Biochemist: What surface of the target does the binder cover? The target is the copper chaperone PCu(A)C from Kordiimonas, and the binder is a 94-residue minibinder.

The target sequence is: MKKLLLSTLILIANFYTPAASMHEGDDHVHGLEISQPWARQTGNRTVSAAIYMNVANKGAFLDQLIDVTSDAAERVQVHQSLEQDGIMRMHHVSALPIAPNENLAFEPGGYHIMLTRLASPLKEGDIFPVTLTFEKAGDVTVHVLVTGIAGLQE

The starting binder is: QDFDLYDLVAFFVPLGLSGLEQDDDTLTGRTAKGDAIVKIVRDGDKLRVKVTDKDGKSVEKNYSLDDFKKDDDSFELNLKNFNFPGFNFDFDFQ

Modelled complex:
Amino acid sequence: MKKLLLSTLILIANFYTPAASMHEGDDHVHGLEISQPWARQTGNRTVSAAIYMNVANKGAFLDQLIDVTSDAAERVQVHQSLEQDGIMRMHHVSALPIAPNENLAFEPGGYHIMLTRLASPLKEGDIFPVTLTFEKAGDVTVHVLVTGIAGLQE
Amino acid sequence: QDFDLYDLVAFFVPLGLSGLEQDDDTLTGRTAKGDAIVKIVRDGDKLRVKVTDKDGKSVEKNYSLDDFKKDDDSFELNLKNFNFPGFNFDFDFQ
Repeated sequence: MKKLLLSTLILIANFYTPAASMHEGDDHVHGLEISQPWARQTGNRTVSAAIYMNVANKGAFLDQLIDVTSDAAERVQVHQSLEQDGIMRMHHVSALPIAPNENLAFEPGGYHIMLTRLASPLKEGDIFPVTLTFEKAGDVTVHVLVTGIAGLQE
Repeated sequence: QDFDLYDLVAFFVPLGLSGLEQDDDTLTGRTAKGDAIVKIVRDGDKLRVKVTDKDGKSVEKNYSLDDFKKDDDSFELNLKNFNFPGFNFDFDFQ
């Protein structure tokens, strides 16, 4: 009986991955997959900017995006743009649920990460870090590509 | 003032504006098809919005900043009030 318990512990140890690199460009943590994070260039003056991306929950649990931070701006928030009956609205989203097997797109006219009071202009070709905090998965850092005026290339 | 033109960037992106650039109190962009230039100038609590076509013809309208800010966390615009005769914006909502 005692020997069976030890065998179970050994098998559990075989399922952990090595400390996966959270290197620059790593957008896959705890079943969350963040892909193609981008923002448009801002010209020569400091302005606000919007970050777009895809967030897929490949995990088994409901998770929520509850915070976003970056040294690129003084204020960083998730916003949603909506239109109904000729009324356009944009509002702050304090918690954004992402269900198992859900792919949530951040795109113009929908969800976006709003950067307000940029520390410096965003120039085409720049790459800068943004940290997304999920309730279950914790912090996920992604590197945002600054695109030209046309947005993300094919 | 407390309401700053930077807060409007993401608001104007869904109107189909691209190439947004700010210089002091002026925000400049292009319509989604690139056939017109949109210039938005803050003057105190007012916004002057001027849309200019490729031939240099323009329409200018004035707005209050209160037409956009509803409360601390939201913005709102009646799109019927954002109408420039002879110009067509591609709104990008989903």

Structural biologist: The surface in question is a patch of beta strands and their adjoining loops, with a mix of hydrophobic and polar side chains. All the structures and binding outcomes here are computed, not measured. Each design is compared with the baseline, meaning the best binder so far.

Biochemist: Would the binder be predicted to bind better or worse after S74L/F75V?

Structural biologist: Both positions lie in binder strand 7, but the starting binder can't be placed reliably on the target, so their contacts are unknown. The prediction is worse binding. This design has no reliable placement either, leaving the loss unexplained. The start remains the baseline.

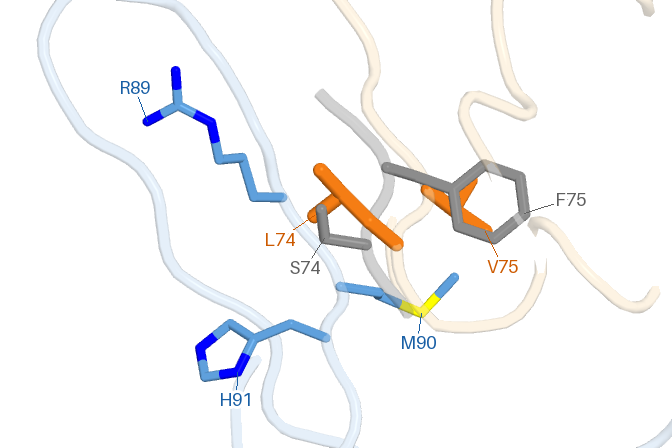
S74L/F75V near target R89, M90 and H91, with old side chains gray, new ones orange and target residues blue. Only one of the repeated predictions is pictured each time, with dashes for its possible hydrogen bonds; the text follows the consensus of the predictions, so the two can differ.

Biochemist: Should D7N/N78Y be considered a downgrade from the baseline?

Structural biologist: Binder D7 is in helix 1 and N78 in strand 7, neither with known partners. Yes, it's a predicted downgrade. The placement is still too uncertain to suggest why, and neither mutation is kept.

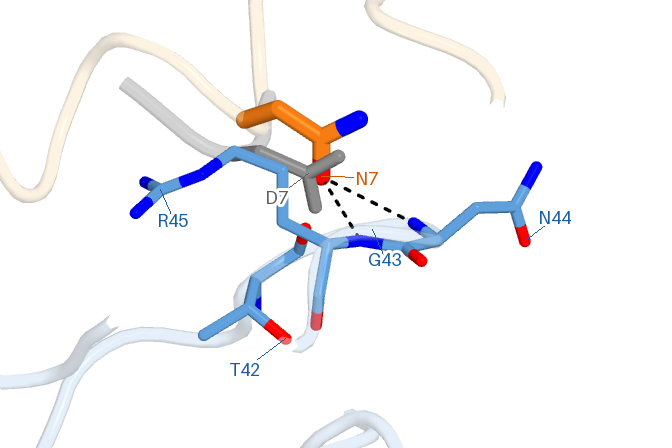
D7N near target T42, G43, N44 and R45, with the old binder overlaid on the new pose.

Biochemist: Is modelled binding better after D7N/F11R/D73L/E76Y, or not?

Structural biologist: These span the binder's helix 1, a loop and strand 7, again with no established contacts. It's not better; it's predicted to be worse. No trustworthy pose emerges to explain that, and the baseline stands.

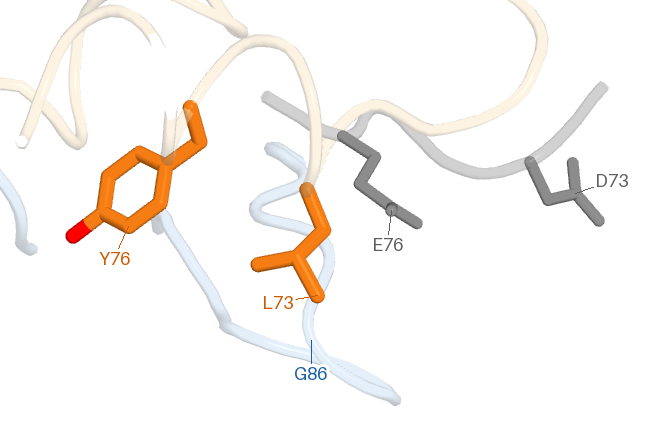
D73L/E76Y near target G86, with the old binder overlaid on the new pose.

Biochemist: If the binder carried P14G/G19V, would its predicted binding get stronger?

Structural biologist: Binder P14 is in helix 1 and G19 in strand 1, their partners unknown. Yes, it's expected to get stronger, and this becomes the baseline. There is now a credible pose, with the backbone of G14 hydrogen-bonded to target S81 and V19 resting against target T46. Removing proline may relax the helix, while valine may add packing and steady the strand. Either could be responsible.

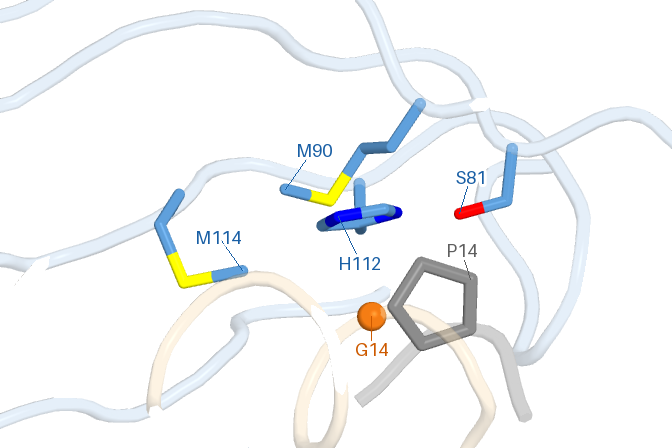
P14G near target S81, M90, H112 and M114, with the old binder overlaid on the new pose.

Biochemist: How's binding affected by E21Q/D73L/L77Y/K80E?

Structural biologist: Binder E21, in strand 1, forms a salt bridge with target R45. Binder D73 and L77 make backbone-to-backbone hydrogen bonds with target H92 and M88 respectively, and the binder's loop residue K80 grazes target G86. Predicted binding suffers badly, and the pose becomes unreliable. Losing the salt bridge or disturbing the strand pairing could do that. All four are dropped.

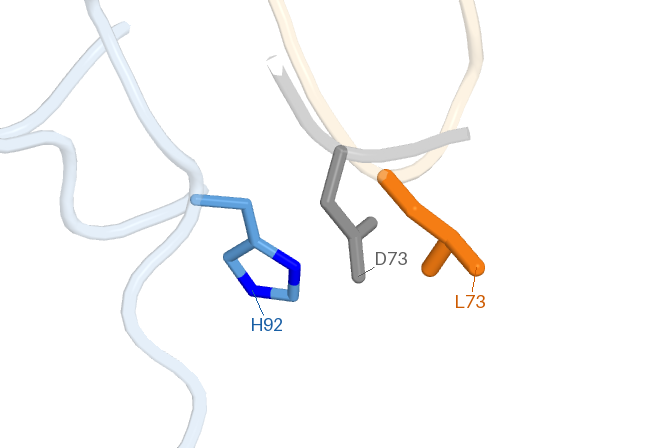
D73L beside target H92.

Biochemist: Better or worse after E76Q/L77K?

Structural biologist: In binder strand 7, E76 lies against target I87 and R89 and salt-bridges to the latter, while L77 pairs with target M88. Far worse, the prediction says, with no dependable pose. Glutamine gives up the charge that complements the arginine, and lysine may put a charge where a hydrophobic group fits better. The baseline holds.

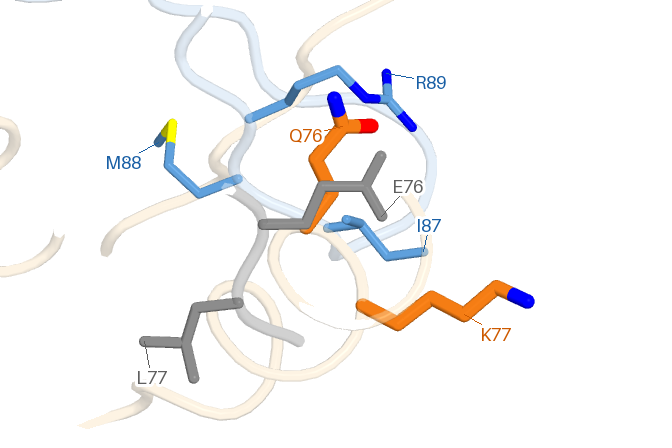
E76Q/L77K near target I87, M88 and R89, with the variant overlaid on the earlier pose.

Biochemist: Would F11I/L20M count as a downgrade?

Structural biologist: F11, in binder helix 1, sits against target M88 and M90, and L20, in strand 1, just reaches target I149. Yes, it's a computed downgrade, so it isn't kept. I11 only brushes target M88, and M20 stays marginal. The pose shifts, bringing binder L5 to target T46 and binder V19 to target R40. Methionines pack well against aromatic rings, so losing the ring is a plausible cost.

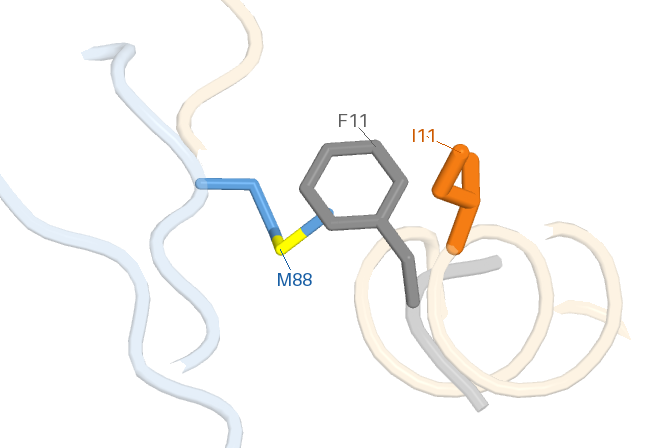
F11I near target M88, with the old binder overlaid on the new pose.

Biochemist: Is computed binding better after V13I/G14P, or not?

Structural biologist: In binder helix 1, V13 touches target A49, A50 and M114, and G14 bonds to target S81. Predicted binding is about the same, so the baseline stays. I13 meets target S48 and A49, while P14 makes a backbone hydrogen bond with target G109 and leans on H112 and M114. Binder F93 loses target G109. Gains and losses may cancel. Since proline is tolerated here, G19V may have mattered more in the earlier gain.

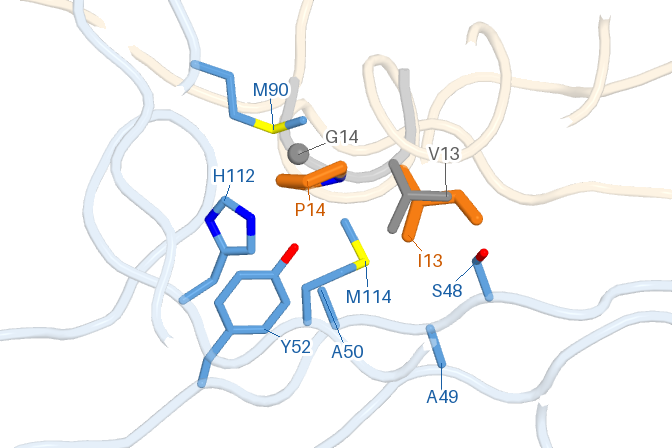
V13I/G14P among target S48, A49, A50, H112 and M114.

Biochemist: If the binder carried L15F/T31N, would it be expected to bind more strongly?

Structural biologist: L15, in binder helix 1, touches target M88, while T31, in a loop, has no consistent partner. Yes, modelled binding strengthens, and both mutations carry forward. F15 spreads across target S81, L82, M88 and R89. Binder V9, Q22 and F91 also gain contacts with target V47, R45 and M88 respectively. N31 still has no steady partner, so the broad ring is the likelier contributor.

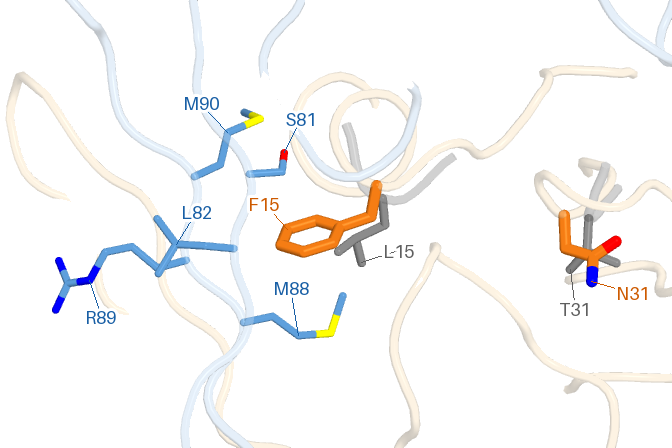
L15F/T31N with target S81, L82, M88, R89 and M90.

Biochemist: How does S18G/F75M affect binding?

Structural biologist: S18, in binder strand 1, rests on target R40, and binder F75 both packs against target M90 and pairs with its backbone. The predicted effect is positive, giving a new baseline. G18 only skims target R40 and I149, and M75 keeps just the backbone bond. The backbone of binder G16 gains a hydrogen bond to target R40, while binder V9 and Q22 lose their recent contacts. Glycine may make room for that bond, but the contacts don't clearly explain the gain.

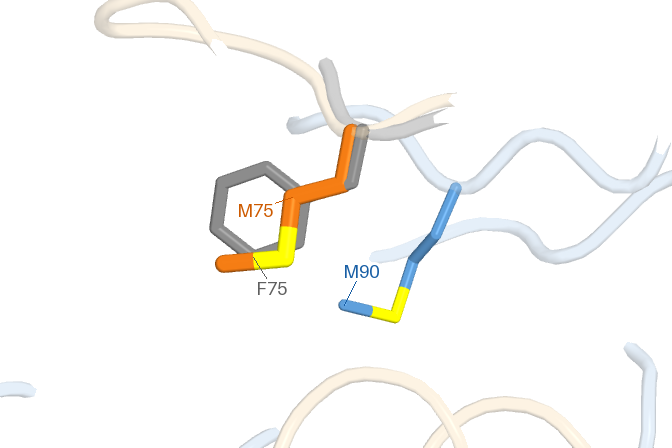
F75M beside target M90.

Biochemist: Is it expected to bind better or worse after V13I/A32P?

Structural biologist: Binder V13 still touches target A49, A50 and M114, and the backbone of A32, in a binder loop, hydrogen-bonds to target R40. Better, by the prediction, so both are kept. I13 retains valine's partners and adds target S48, while P32 trades the hydrogen bond for packing against target P108. Binder F11 and D73 gain packing with target M90 and H92 respectively, and binder Q22 hydrogen-bonds to target T46. A snugger fit seems likely, though neither mutation is tested alone.

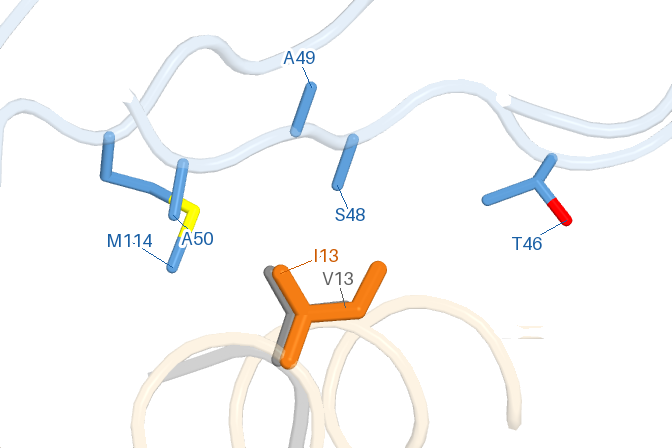
V13I among target T46, S48, A49, A50 and M114.

Biochemist: Should we consider A10Y/F15E a downgrade?

Structural biologist: In binder helix 1, A10 lightly touches target S48, M90 and M114, and F15 covers target S81, L82, M88 and R89. Yes, binding is expected to weaken, and the baseline stays. Y10 hydrogen-bonds to target R75 and contacts H79, M90, M114 and T116. E15 hydrogen-bonds to target S81 and still touches M88. Replacing a ring with a charge on that largely hydrophobic patch probably costs more than tyrosine adds.

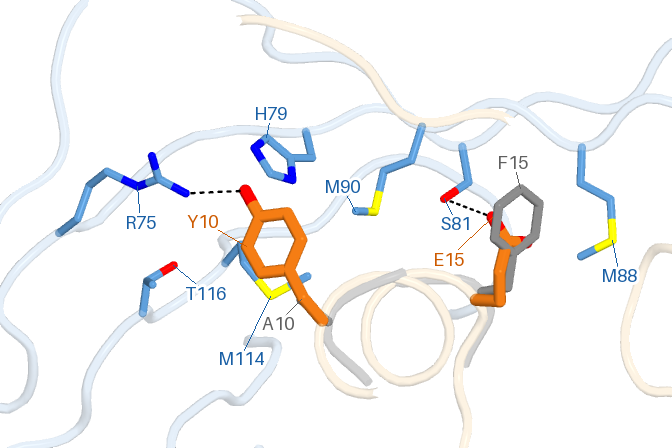
A10Y/F15E with target R75, H79, S81, M88, M90, M114 and T116.

Biochemist: Does D24N/M75G improve modelled binding, or not?

Structural biologist: D24, in a binder loop, salt-bridges to target R45, and binder M75 pairs with target M90. It doesn't; predicted binding is worse, and both are discarded. N24 hardly reaches that arginine, and G75 has no stable contact. The strand pairing slips, so binder L77 and L79 now bond to target M90 and M88, while binder D73 and S74 leave target H92 and H91. Either the lost charge or a flexible glycine in the strand could be to blame.

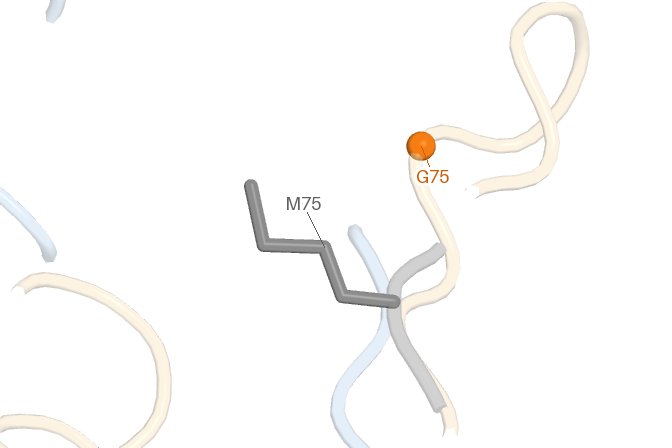
M75G, with the old binder overlaid on the new pose and no target residue close enough to draw.

Biochemist: If the binder carried F15L/M75F, would computed binding get stronger?

Structural biologist: Binder F15 spans its patch around target M88, and binder M75 has its bond to target M90. No, binding is predicted to weaken sharply, so the baseline holds. L15 reaches only target M88, while F75 keeps the backbone bond. Binder A10 and Q22 gain packing with target M114 and T46, but binder D73 loses its packing with target H92. This again suggests the ring at binder position 15 matters, though M75F may share the blame.

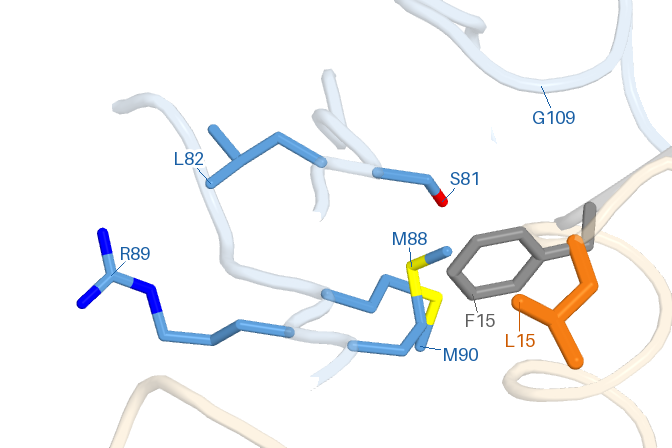
F15L with target S81, L82, M88, R89, M90 and G109.

Biochemist: How's binding affected by V19D/S74T?

Structural biologist: Binder V19 now only grazes target T46 and I149, and binder S74 lies against target H91. The computed effect is strongly negative, and neither is kept. Yet D19 packs against target I149, T74 touches target R89 and H91, and other contacts come and go, so contacts don't explain it. Aspartate favors strands much less than valine does and might destabilize binder strand 1.

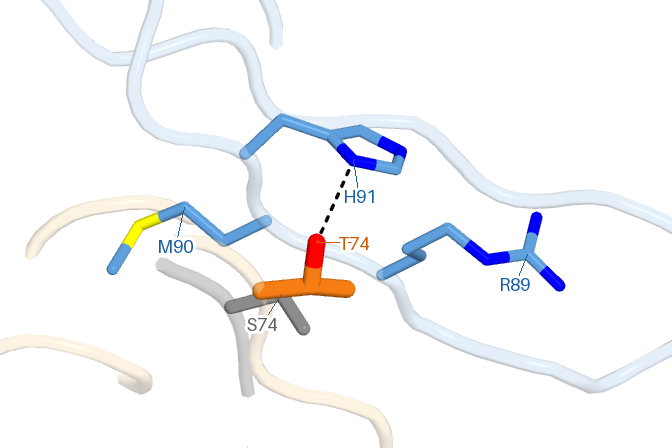
S74T beside target R89, M90 and H91.

Biochemist: Would the binder do better or worse in the predictions with Y6N/P32I/L79K/F93V?

Structural biologist: Y6, in binder helix 1, touches target V47. In the binder's loops, P32 touches target P108, L79 contacts target M88 and pairs with the backbone of target G86, and F93 has no lasting contact. Better, as modelled, making this the baseline. N6 and I32 keep the same partners, and V93 stays uninvolved. K79 retains leucine's contacts and adds target E83, which binder F91 also reaches. Lysine's long chain may preserve packing while bringing positive charge near that glutamate, though no salt bridge appears and any of the four could contribute.

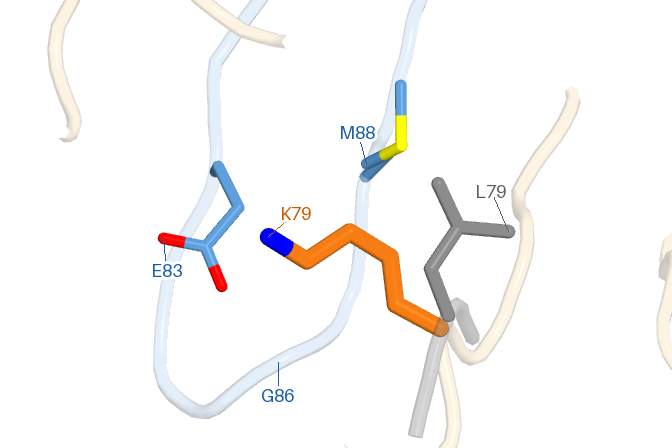
L79K with target E83, G86 and M88.

Biochemist: Which design is best overall?

Structural biologist: That one, which is predicted to bind far better than the start. It carries Y6N/V13I/P14G/L15F/S18G/G19V/T31N/A32I/F75M/L79K/F93V.

Its sequence is: QDFDLNDLVAFFIGFGLGVLEQDDDTLTGRNIKGDAIVKIVRDGDKLRVKVTDKDGKSVEKNYSLDDFKKDDDSMELNKKNFNFPGFNFDFDVQ

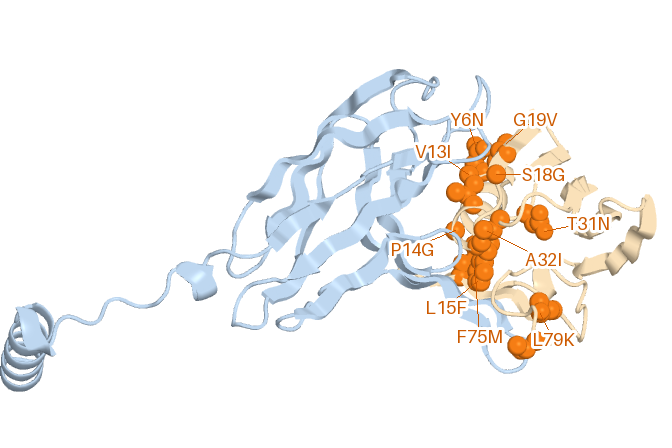
The whole final complex, with the target pale blue, the binder pale orange and side chains that differ from the start as orange spheres.

Biochemist: So what does this target want from a binder?

Structural biologist: The mutations come in groups, so single-position preferences are inferences. The predictions favor strand pairing, with the backbones of binder D73, M75, L77 and K79 bonded to target H92, M90, M88 and G86 respectively. Alongside that, they favor aromatic rings at binder positions 11 and 15, over the target's M88 and M90 region, and a branched hydrophobic residue at 13, against target A49 and M114. Acidic side chains at binder 23, 24 and 76 complement target R45 and R89. The better designs also have valine at binder 19, methionine at 75 and leucine at 77.

The predictions argue against shrinking those rings, neutralizing binder 24 or 76, putting a charge at 15, 19 or 77, or placing glycine at 75 in the pairing strand.